Researcher: This site poses a mixed chemical problem: on a largely helical surface, glutamates, lysines and asparagines lie beside leucines, so a binder must satisfy polar groups while covering nonpolar ones. The target is a putative small protein from Bacteroidota, possibly one domain of it, and the binder is a nanobody.

The target sequence is MNNTQKIVSVELPSDILLALNSNEAELKSHIKISLALRLFQQQKLTLGKAAQLAGVSRLNFEKLLAENGIPISHLDIDDVYSDSEKLL

The starting nanobody is QVQLQESGGGLVQAGGSLRLSCAASERIFSSYPMGWYRQAPGKEREFVATISPQGWIDYADSVKGRFTISRDNAKNTVYLQMNSLKPEDTAVYYCAAKRHGLSGFNEYWGQGTQVTVSS

Predicted starting complex, target first:
Amino acid sequence: MNNTQKIVSVELPSDILLALNSNEAELKSHIKISLALRLFQQQKLTLGKAAQLAGVSRLNFEKLLAENGIPISHLDIDDVYSDSEKLL
Amino acid sequence: QVQLQESGGGLVQAGGSLRLSCAASERIFSSYPMGWYRQAPGKEREFVATISPQGWIDYADSVKGRFTISRDNAKNTVYLQMNSLKPEDTAVYYCAAKRHGLSGFNEYWGQGTQVTVSS
Repeated sequence: MNNTQKIVSVELPSDILLALNSNEAELKSHIKISLALRLFQQQKLTLGKAAQLAGVSRLNFEKLLAENGIPISHLDIDDVYSDSEKLL
Repeated sequence: QVQLQESGGGLVQAGGSLRLSCAASERIFSSYPMGWYRQAPGKEREFVATISPQGWIDYADSVKGRFTISRDNAKNTVYLQMNSLKPEDTAVYYCAAKRHGLSGFNEYWGQGTQVTVSS
């Protein structure tokens, strides 16, 4: 299994965790999920790639889309077709 | 409606160990960072440990090296293994699931479980 990960280092304000009343694990999770939802919403990523970026299963990513008001039924046919093509 | 359920609290002598458990719904467990907070009488609630769905972990300095947080994906449960307990660890321990989303901040809290460490 090739597990290829790219590390991108981003500087943030030194007080960001205090400002958010948060910790690093929460912030890392928030960054990946928020970016994945945004890029999927902008049609930059397929459903499968966005789930991969978020670090959750495709099924759980679909639940995140629903929680965030991103229509799944509106995307179902196009997403399935698109995902199929990209997997080939 | 799904809630967080803690278990494993109790009375223990200094130097002892306890393991706390927090069971959650699949929806919360799969996409929320989950962790533990504690509140001693007369003090503010403080962060103890957290683990994200992606496996990232963070600890408060006061518990590093003594406490270990982990996930069991088959049981949708987060554990806090507390070793080398001190009287200062005496508190009500709360399980929490906290996540920022595009439309706001969501958080869930358990009822709390008492941990008492006697000298």

Modeller: The structures here are computed, so every effect on binding is a prediction rather than a measurement.

Researcher: Take p.Lys98His, in the binder's CDR3. Lys98 only grazes the target's Asn21 and Glu26. What happens?

Modeller: The mutation is predicted to be deleterious, so the starting design remains the current lead. The mutant has no reliable pose from which to read contacts. Histidine is shorter and mostly uncharged, which may make it a poorer partner for the acidic Glu26.

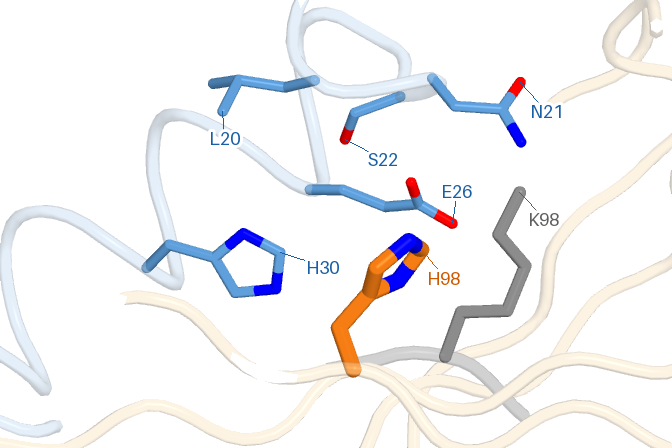
The site of p.Lys98His, with the old side chain in gray, the new one in orange, and target residues including Asn21, Glu26 and His30 in blue. Only one of the repeated predictions is pictured each time, with dashes for its possible hydrogen bonds; some don't hold up in repeat predictions, and the text doesn't count them.

Researcher: What about p.Ile28Asn in CDR1? The isoleucine makes no consistent contact with the target.

Modeller: This mutant is predicted to bind more tightly and becomes the current lead. Asn28 merely brushes the target's Asn60 and Lys63. Elsewhere, binder Tyr32 gains a hydrogen bond to target Glu67, and binder Lys98 a salt bridge to target Glu26. The binder's His100 loses its backbone hydrogen bond to target His30, and its Leu102 stops resting against target Asn68. The benefit is probably indirect, perhaps through how the loop settles with a polar residue here.

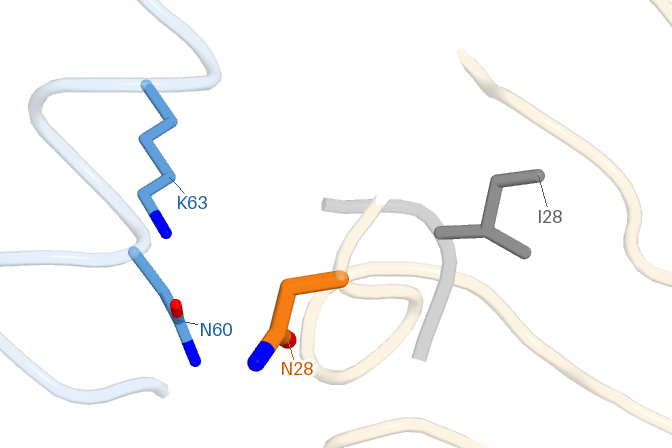
The mutation p.Ile28Asn near target Asn60 and Lys63, with the old binder superimposed on the new pose.

Researcher: Also in CDR1, Ser31 now lies against the target's Asn60 and Leu64. How does p.Ser31Ile fare?

Modeller: It is predicted to be beneficial and is carried forward. Ile31 keeps those neighbours and reaches target Lys63 and Glu67 too. The binder also adds contacts from Gln54 to target Val56 and from His100 to target Ser29. Isoleucine likely suits this helix because Leu64 and the carbon stems of its charged neighbours offer a nonpolar surface that serine covers poorly.

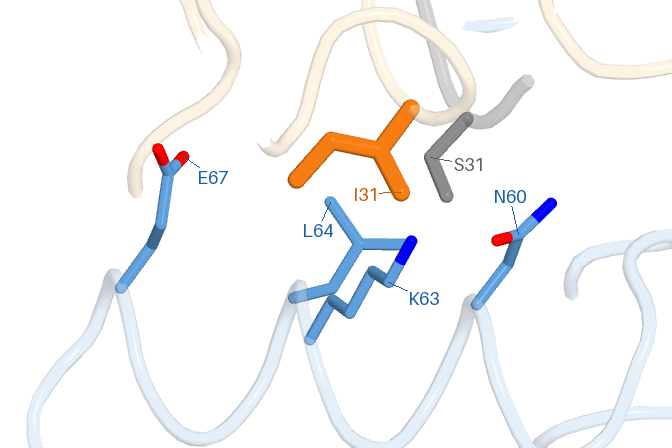
The mutation p.Ser31Ile with target Asn60, Lys63, Leu64 and Glu67.

Researcher: In CDR2, Ile57 has only a glancing contact with target Ala25. What does p.Ile57Thr do?

Modeller: The change is predicted to be neutral, and the current lead keeps isoleucine. Threonine touches Ala25 just as lightly. Binder Leu102 picks up target Ser34, while binder His100 and Phe105 lose contact with target Ser29 and His30, respectively. Position 57 seems too peripheral for this change in polarity to matter.

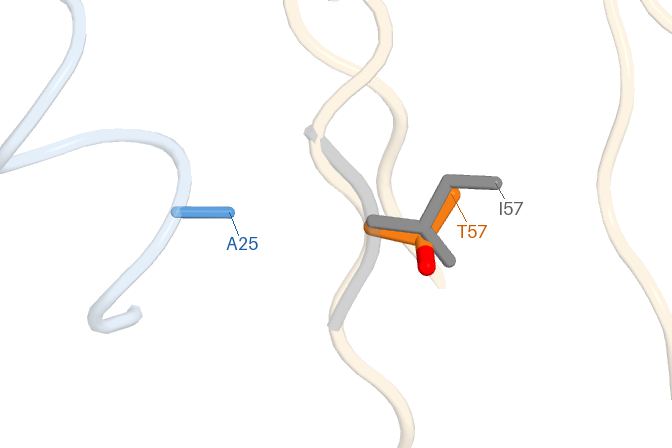
The mutation p.Ile57Thr beside target Ala25.

Researcher: And p.Ser52Asn in the same loop, where serine just reaches the target's Ala25 and Ser29?

Modeller: That mutant is predicted to bind more weakly and is set aside. Asn52 hydrogen-bonds to the Ala25 backbone and leans on Ser29, but binder Asp58 loses its hydrogen bond to the backbone of target Glu24. The longer side chain may fit only by disturbing the rest of CDR2, so a new hydrogen bond need not be a net gain.

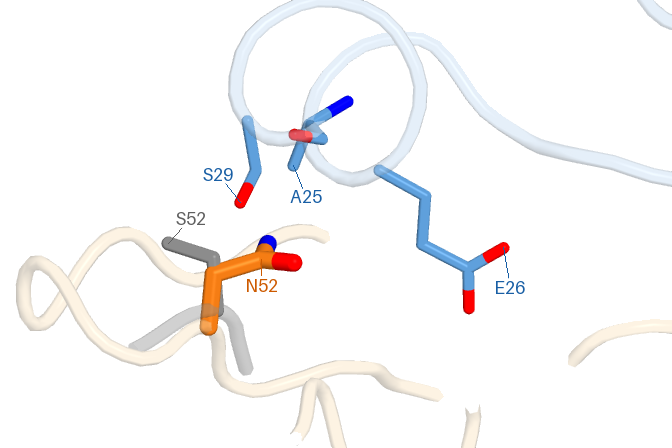
The mutation p.Ser52Asn with target Ala25, Glu26 and Ser29.

Researcher: Consider p.Ile31Trp + p.Lys98Gln. Ile31 sits against target Asn60, Lys63, Leu64 and Glu67, and Lys98 lies along target Glu26, forming a salt bridge.

Modeller: Together they are predicted to be strongly deleterious, and neither is kept. No dependable pose emerges. Tryptophan may be too bulky against the helix, and glutamine lacks the charge for a salt bridge, but their shares of the loss cannot be separated.

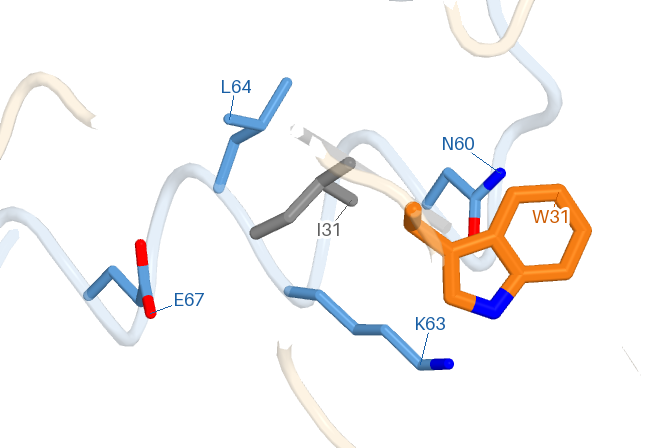
The mutation p.Ile31Trp, overlaid on the earlier design's pose, with target Asn60, Lys63, Leu64 and Glu67.

Researcher: What of p.Ile31Arg alone, replacing the isoleucine on that same patch around target Leu64 and Glu67?

Modeller: It is predicted to bind far more weakly, so Ile31 stays. The mutant's placement is too uncertain to describe contacts. Arginine could in principle pair with Glu67, but it also brings a long, positive side chain near target Lys63 and probably gives up a compact nonpolar fit.

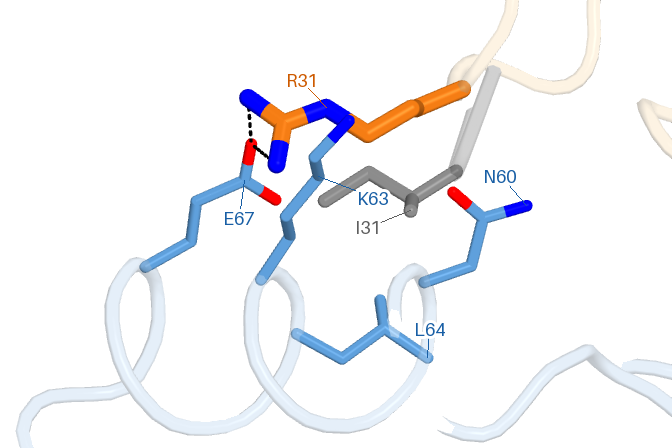
The mutation p.Ile31Arg with target Asn60, Lys63, Leu64 and Glu67.

Researcher: In CDR2, Asp58 touches target Asn23 and hydrogen-bonds to the backbone of target Glu24, close to that residue's own negative charge. How does p.Asp58Tyr compare?

Modeller: Tyrosine is predicted to be highly deleterious, leaving the current lead unchanged. There is no trustworthy pose for it. My inference is that the small side chain and its backbone hydrogen bond are worth more than relief from charge repulsion, or that the ring simply lacks room.

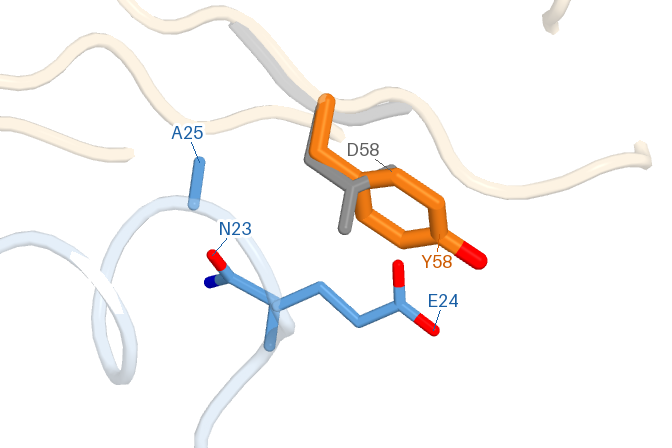
The mutation p.Asp58Tyr, overlaid on the earlier design's pose, with target Asn23, Glu24 and Ala25.

Researcher: Then p.Ser52Val + p.Gly101Lys? Ser52 skims the target's Ala25 and Ser29, and Gly101, in CDR3, skims its Asn68.

Modeller: This pair is predicted to bind more tightly, and both mutations enter the current lead. Val52 nestles against target Ala25, Glu26 and Ser29, while Lys101 only grazes target Glu67 and Asn68. Binder Leu102 gains target Ser34, though binder Asn28, His100 and Phe105 lose their packing against target Lys63, Ser29 and His30, respectively. Valine filling a small space is a plausible explanation, but neither mutation is seen alone.

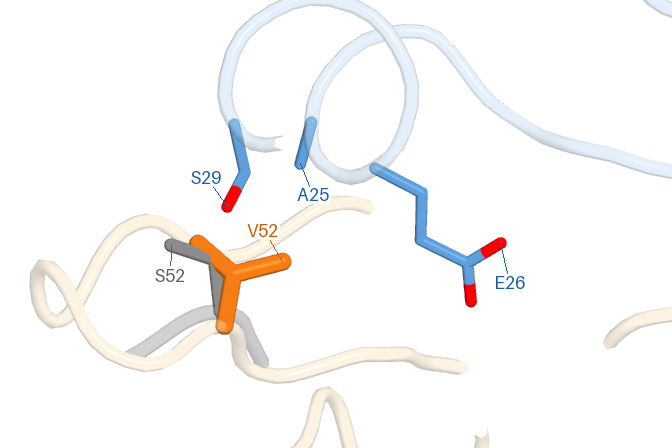
The mutation p.Ser52Val with target Ala25, Glu26 and Ser29.

Researcher: How about p.Thr50Asp + p.His100Ala? Thr50, in CDR2, touches target Asn23 and Glu26 and hydrogen-bonds to the latter. His100, in CDR3, both lies against and hydrogen-bonds to target His30.

Modeller: The mutant is predicted to bind much more weakly and is dropped. It cannot be placed on the target with confidence. Aspartate would put a negative charge beside Glu26, and alanine removes the ring that meets His30. Either or both could be responsible.

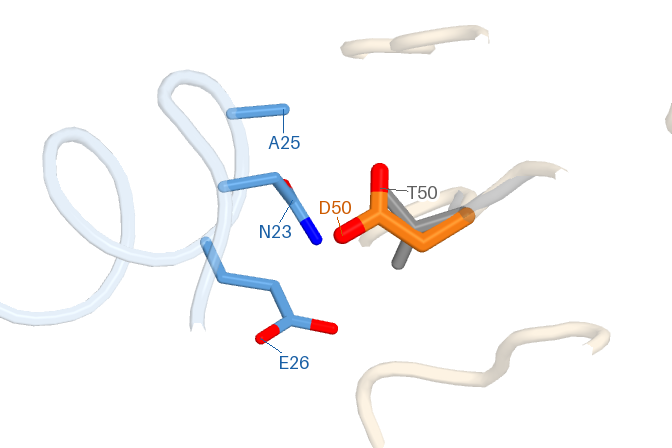
The mutation p.Thr50Asp, overlaid on the earlier design's pose, with target Asn23, Ala25 and Glu26.

Researcher: Asn106, in CDR3, has no persistent partner on the target. What follows from p.Asn106Ser?

Modeller: It is predicted to be neutral and is not adopted. Serine finds no partner either, so this likely just exchanges small polar residues outside the interface.

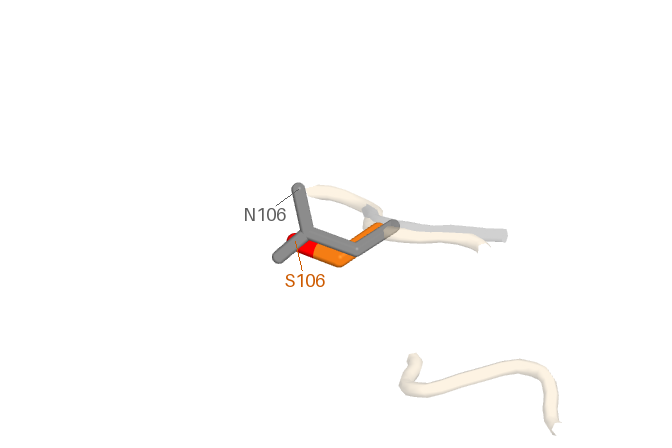
The mutation p.Asn106Ser, with no target residue near enough to be drawn.

Researcher: Back in CDR1, what does p.Ile31His do where isoleucine covers target Asn60, Lys63, Leu64 and Glu67?

Modeller: Histidine is predicted to be strongly deleterious, and the current lead stands. His31 still contacts Asn60, Lys63 and Leu64, and it hydrogen-bonds to Glu67. Binder His100 even gains contact with target Ile33 and a backbone hydrogen bond to target Asn68, although binder Ser30 loses its hydrogen bond to target Lys63. These contacts hardly explain so large a loss. Burying a polar ring over Leu64 may be costly.

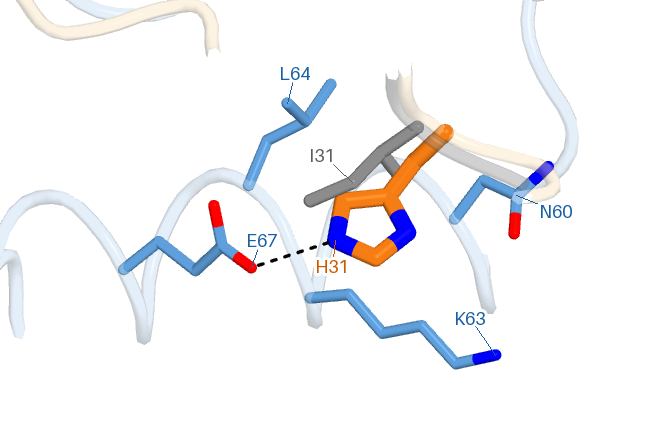
The mutation p.Ile31His with target Asn60, Lys63, Leu64 and Glu67.

Researcher: And p.Asn28Ser? In the current lead, this CDR1 asparagine lightly touches target Lys63 and Glu67.

Modeller: Binding is predicted to be about the same, so Asn28 remains. Serine makes no stable target contact. This suggests that the earlier gain owes more to replacing isoleucine with something small and polar than to any particular asparagine interaction.

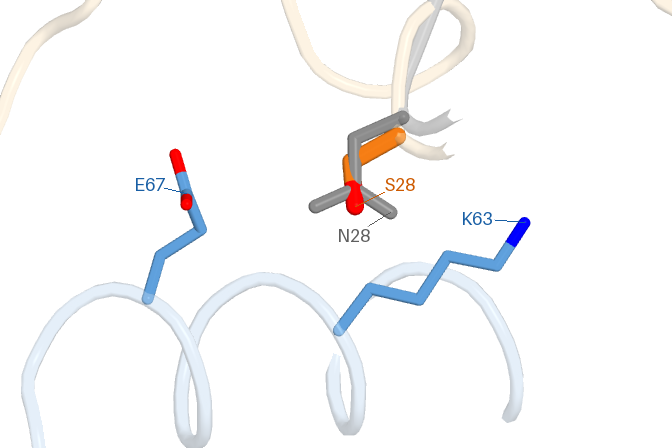
The mutation p.Asn28Ser with target Lys63 and Glu67.

Researcher: Take p.Tyr32Ala + p.Leu102Val. Tyr32, in CDR1, rests on target Glu67 and hydrogen-bonds to it. Leu102, in CDR3, covers target Ser34 and Leu37, while its backbone hydrogen-bonds to target Asn68.

Modeller: This combination is predicted to bind far more weakly and goes no further. Ala32 has no lasting contact. Val102 keeps the backbone bond and lies against Asn68, but leaves Ser34 and Leu37. New contacts from binder His100 to target Ile33 and binder Phe105 to target His30 do not compensate. Both shortened side chains probably leave surface uncovered, and the loss cannot be assigned to one.

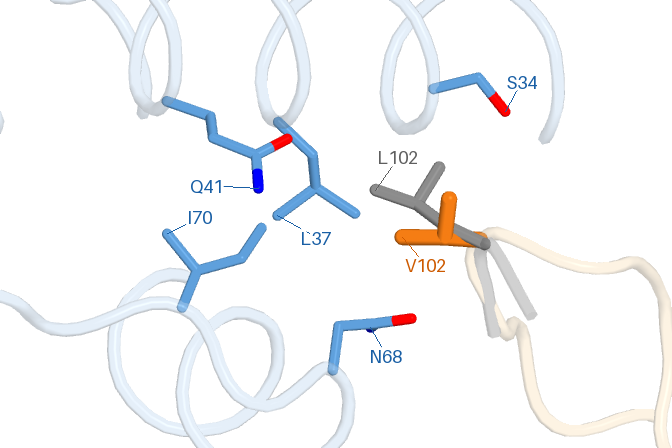
The mutation p.Leu102Val with target residues including Ser34, Leu37 and Asn68.

Researcher: Pro33, in CDR1, makes only marginal contact with target Glu26. What is expected of p.Pro33Asn?

Modeller: The mutation is predicted to be neutral, and proline is retained. Asn33 sits against Glu26 and hydrogen-bonds to target Ser29. Binder Asn28 closes on target Lys63, binder His100 meets target Ser29 and Ile33, and binder Asp58 is no longer near the charge of target Glu24. The contacts do not explain the lack of gain, though losing proline's rigidity might offset them.

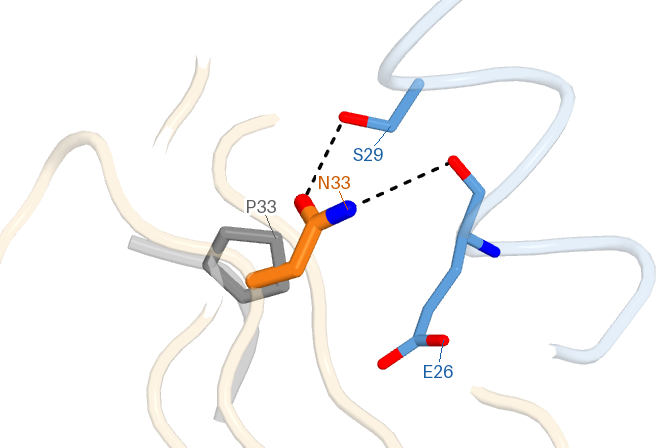
The mutation p.Pro33Asn with target Glu26 and Ser29.

Researcher: What about p.Tyr32Phe, given that the tyrosine both touches target Glu67 and hydrogen-bonds to it?

Modeller: Phenylalanine is predicted to be neutral, and the current lead keeps Tyr32. Phe32 has no such bond and only brushes Glu67, so the hydroxyl appears dispensable. The loss with p.Tyr32Ala + p.Leu102Val could therefore reflect the missing ring, the shortened leucine, or both.

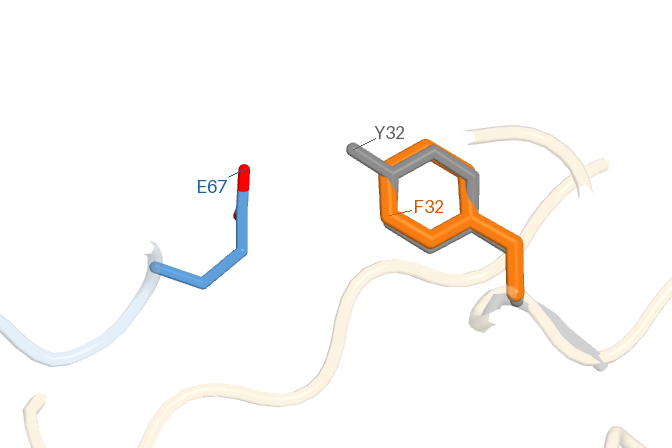
The mutation p.Tyr32Phe beside target Glu67.

Researcher: In CDR2, p.Thr50Ile replaces the threonine that contacts target Asn23 and Glu26 and hydrogen-bonds to Glu26. How does it fare?

Modeller: This mutant is predicted to bind about as tightly, and it is not carried forward. Ile50 touches only Glu26, which now hydrogen-bonds to binder His100. Binder Asp58 gains contact with target Ala25 and a hydrogen bond to its backbone. Meanwhile binder Val52 leaves Glu26, and binder Lys98 loses its hydrogen bond to the backbone of target Asn21. These exchanges seem to balance, making threonine's bond replaceable.

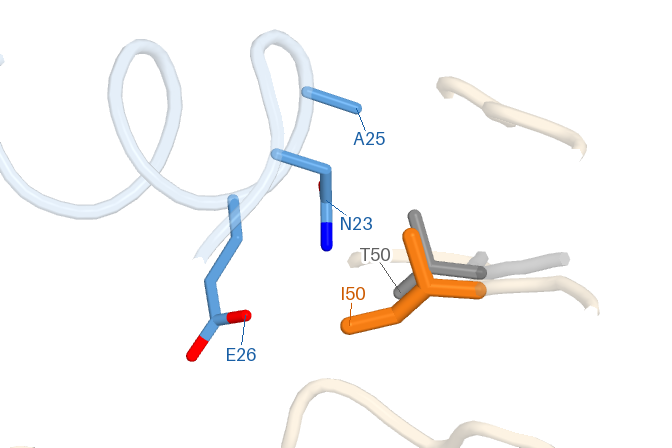
The mutation p.Thr50Ile with target Asn23, Ala25 and Glu26.

Researcher: And p.Lys101Leu in CDR3, where lysine only skims target Glu67 and Asn68?

Modeller: The swap is predicted to be neutral, so lysine stays. Leu101 lies against Glu67. A positive charge is apparently unnecessary here, although replacing the flexible glycine could still have mattered.

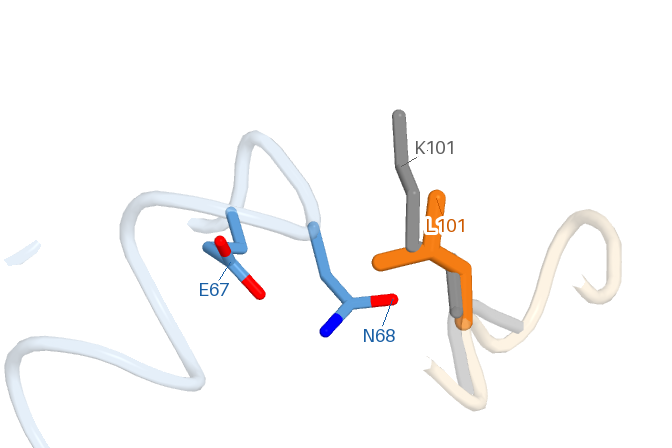
The mutation p.Lys101Leu with target Glu67 and Asn68.

Researcher: Val52, in CDR2, fits against target Ala25, Glu26 and Ser29. What does p.Val52Leu do?

Modeller: Leucine is predicted to be deleterious, and valine is kept. Leu52 meets the same residues, and binder Pro53 gains target Ile33. However, binder Thr50 and Asp58 both lose target Asn23, and binder Ser30 loses its hydrogen bond to target Lys63. As with asparagine, a longer side chain here may push neighbouring contacts out of place.

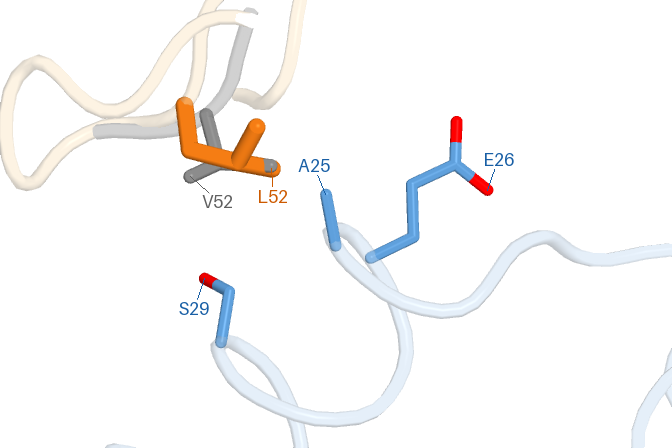
The mutation p.Val52Leu with target Ala25, Glu26 and Ser29.

Researcher: Which design ranks highest overall?

Modeller: The one carrying p.Ile28Asn + p.Ser31Ile + p.Ser52Val + p.Gly101Lys. It is predicted to bind far more tightly than the starting nanobody, and its interface is modelled with confidence.

Its sequence is QVQLQESGGGLVQAGGSLRLSCAASERNFSIYPMGWYRQAPGKEREFVATIVPQGWIDYADSVKGRFTISRDNAKNTVYLQMNSLKPEDTAVYYCAAKRHKLSGFNEYWGQGTQVTVSS

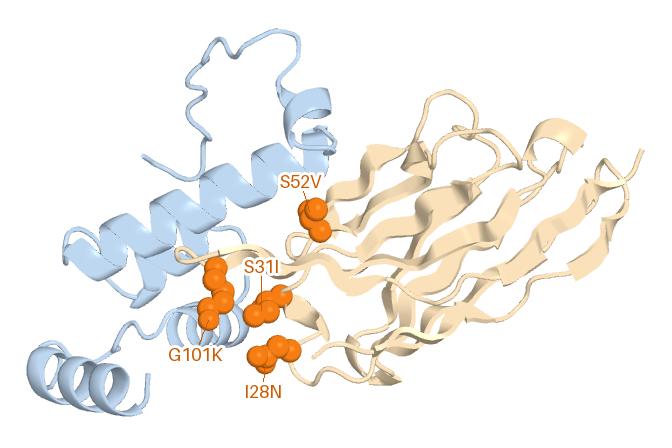
The whole final complex, with the target in pale blue, the binder in pale orange, and the side chains that differ from the start as orange spheres.

Researcher: So what does this target want from a binder?

Modeller: In CDR1, the predictions favor a compact nonpolar side chain at position 31, with isoleucine covering the patch around target Leu64. Arginine and histidine there are strongly disfavored. A small polar residue suits binder position 28, and either tyrosine or phenylalanine serves at 32. Binder Ser30 adds hydrogen bonds to target Asn60 and Lys63.

In CDR2, they favor a short side chain such as valine at 52, avoiding leucine and asparagine. They also favor keeping binder Asp58, rather than tyrosine, at the backbone of target Glu24. Binder Gln54 and Trp56 both meet target Ser29, and framework Phe47 meets target Asn23, though no mutant probes these positions.

In CDR3, the modelled interface pairs binder Lys98 with target Glu26 and binder Arg99 with target Glu67, and lysine is favored over histidine at 98. Keeping binder His100 on target His30 and binder Leu102 on target Ser34 and Leu37 looks prudent, as does avoiding an acid at binder position 50, but that evidence comes only from paired mutations. Binder positions 33, 57, 101 and 106 tolerate the neutral swaps described. Overall, the predictions favor side chains that fit the available space and preserve their neighbours' contacts over those that merely add a hydrogen bond.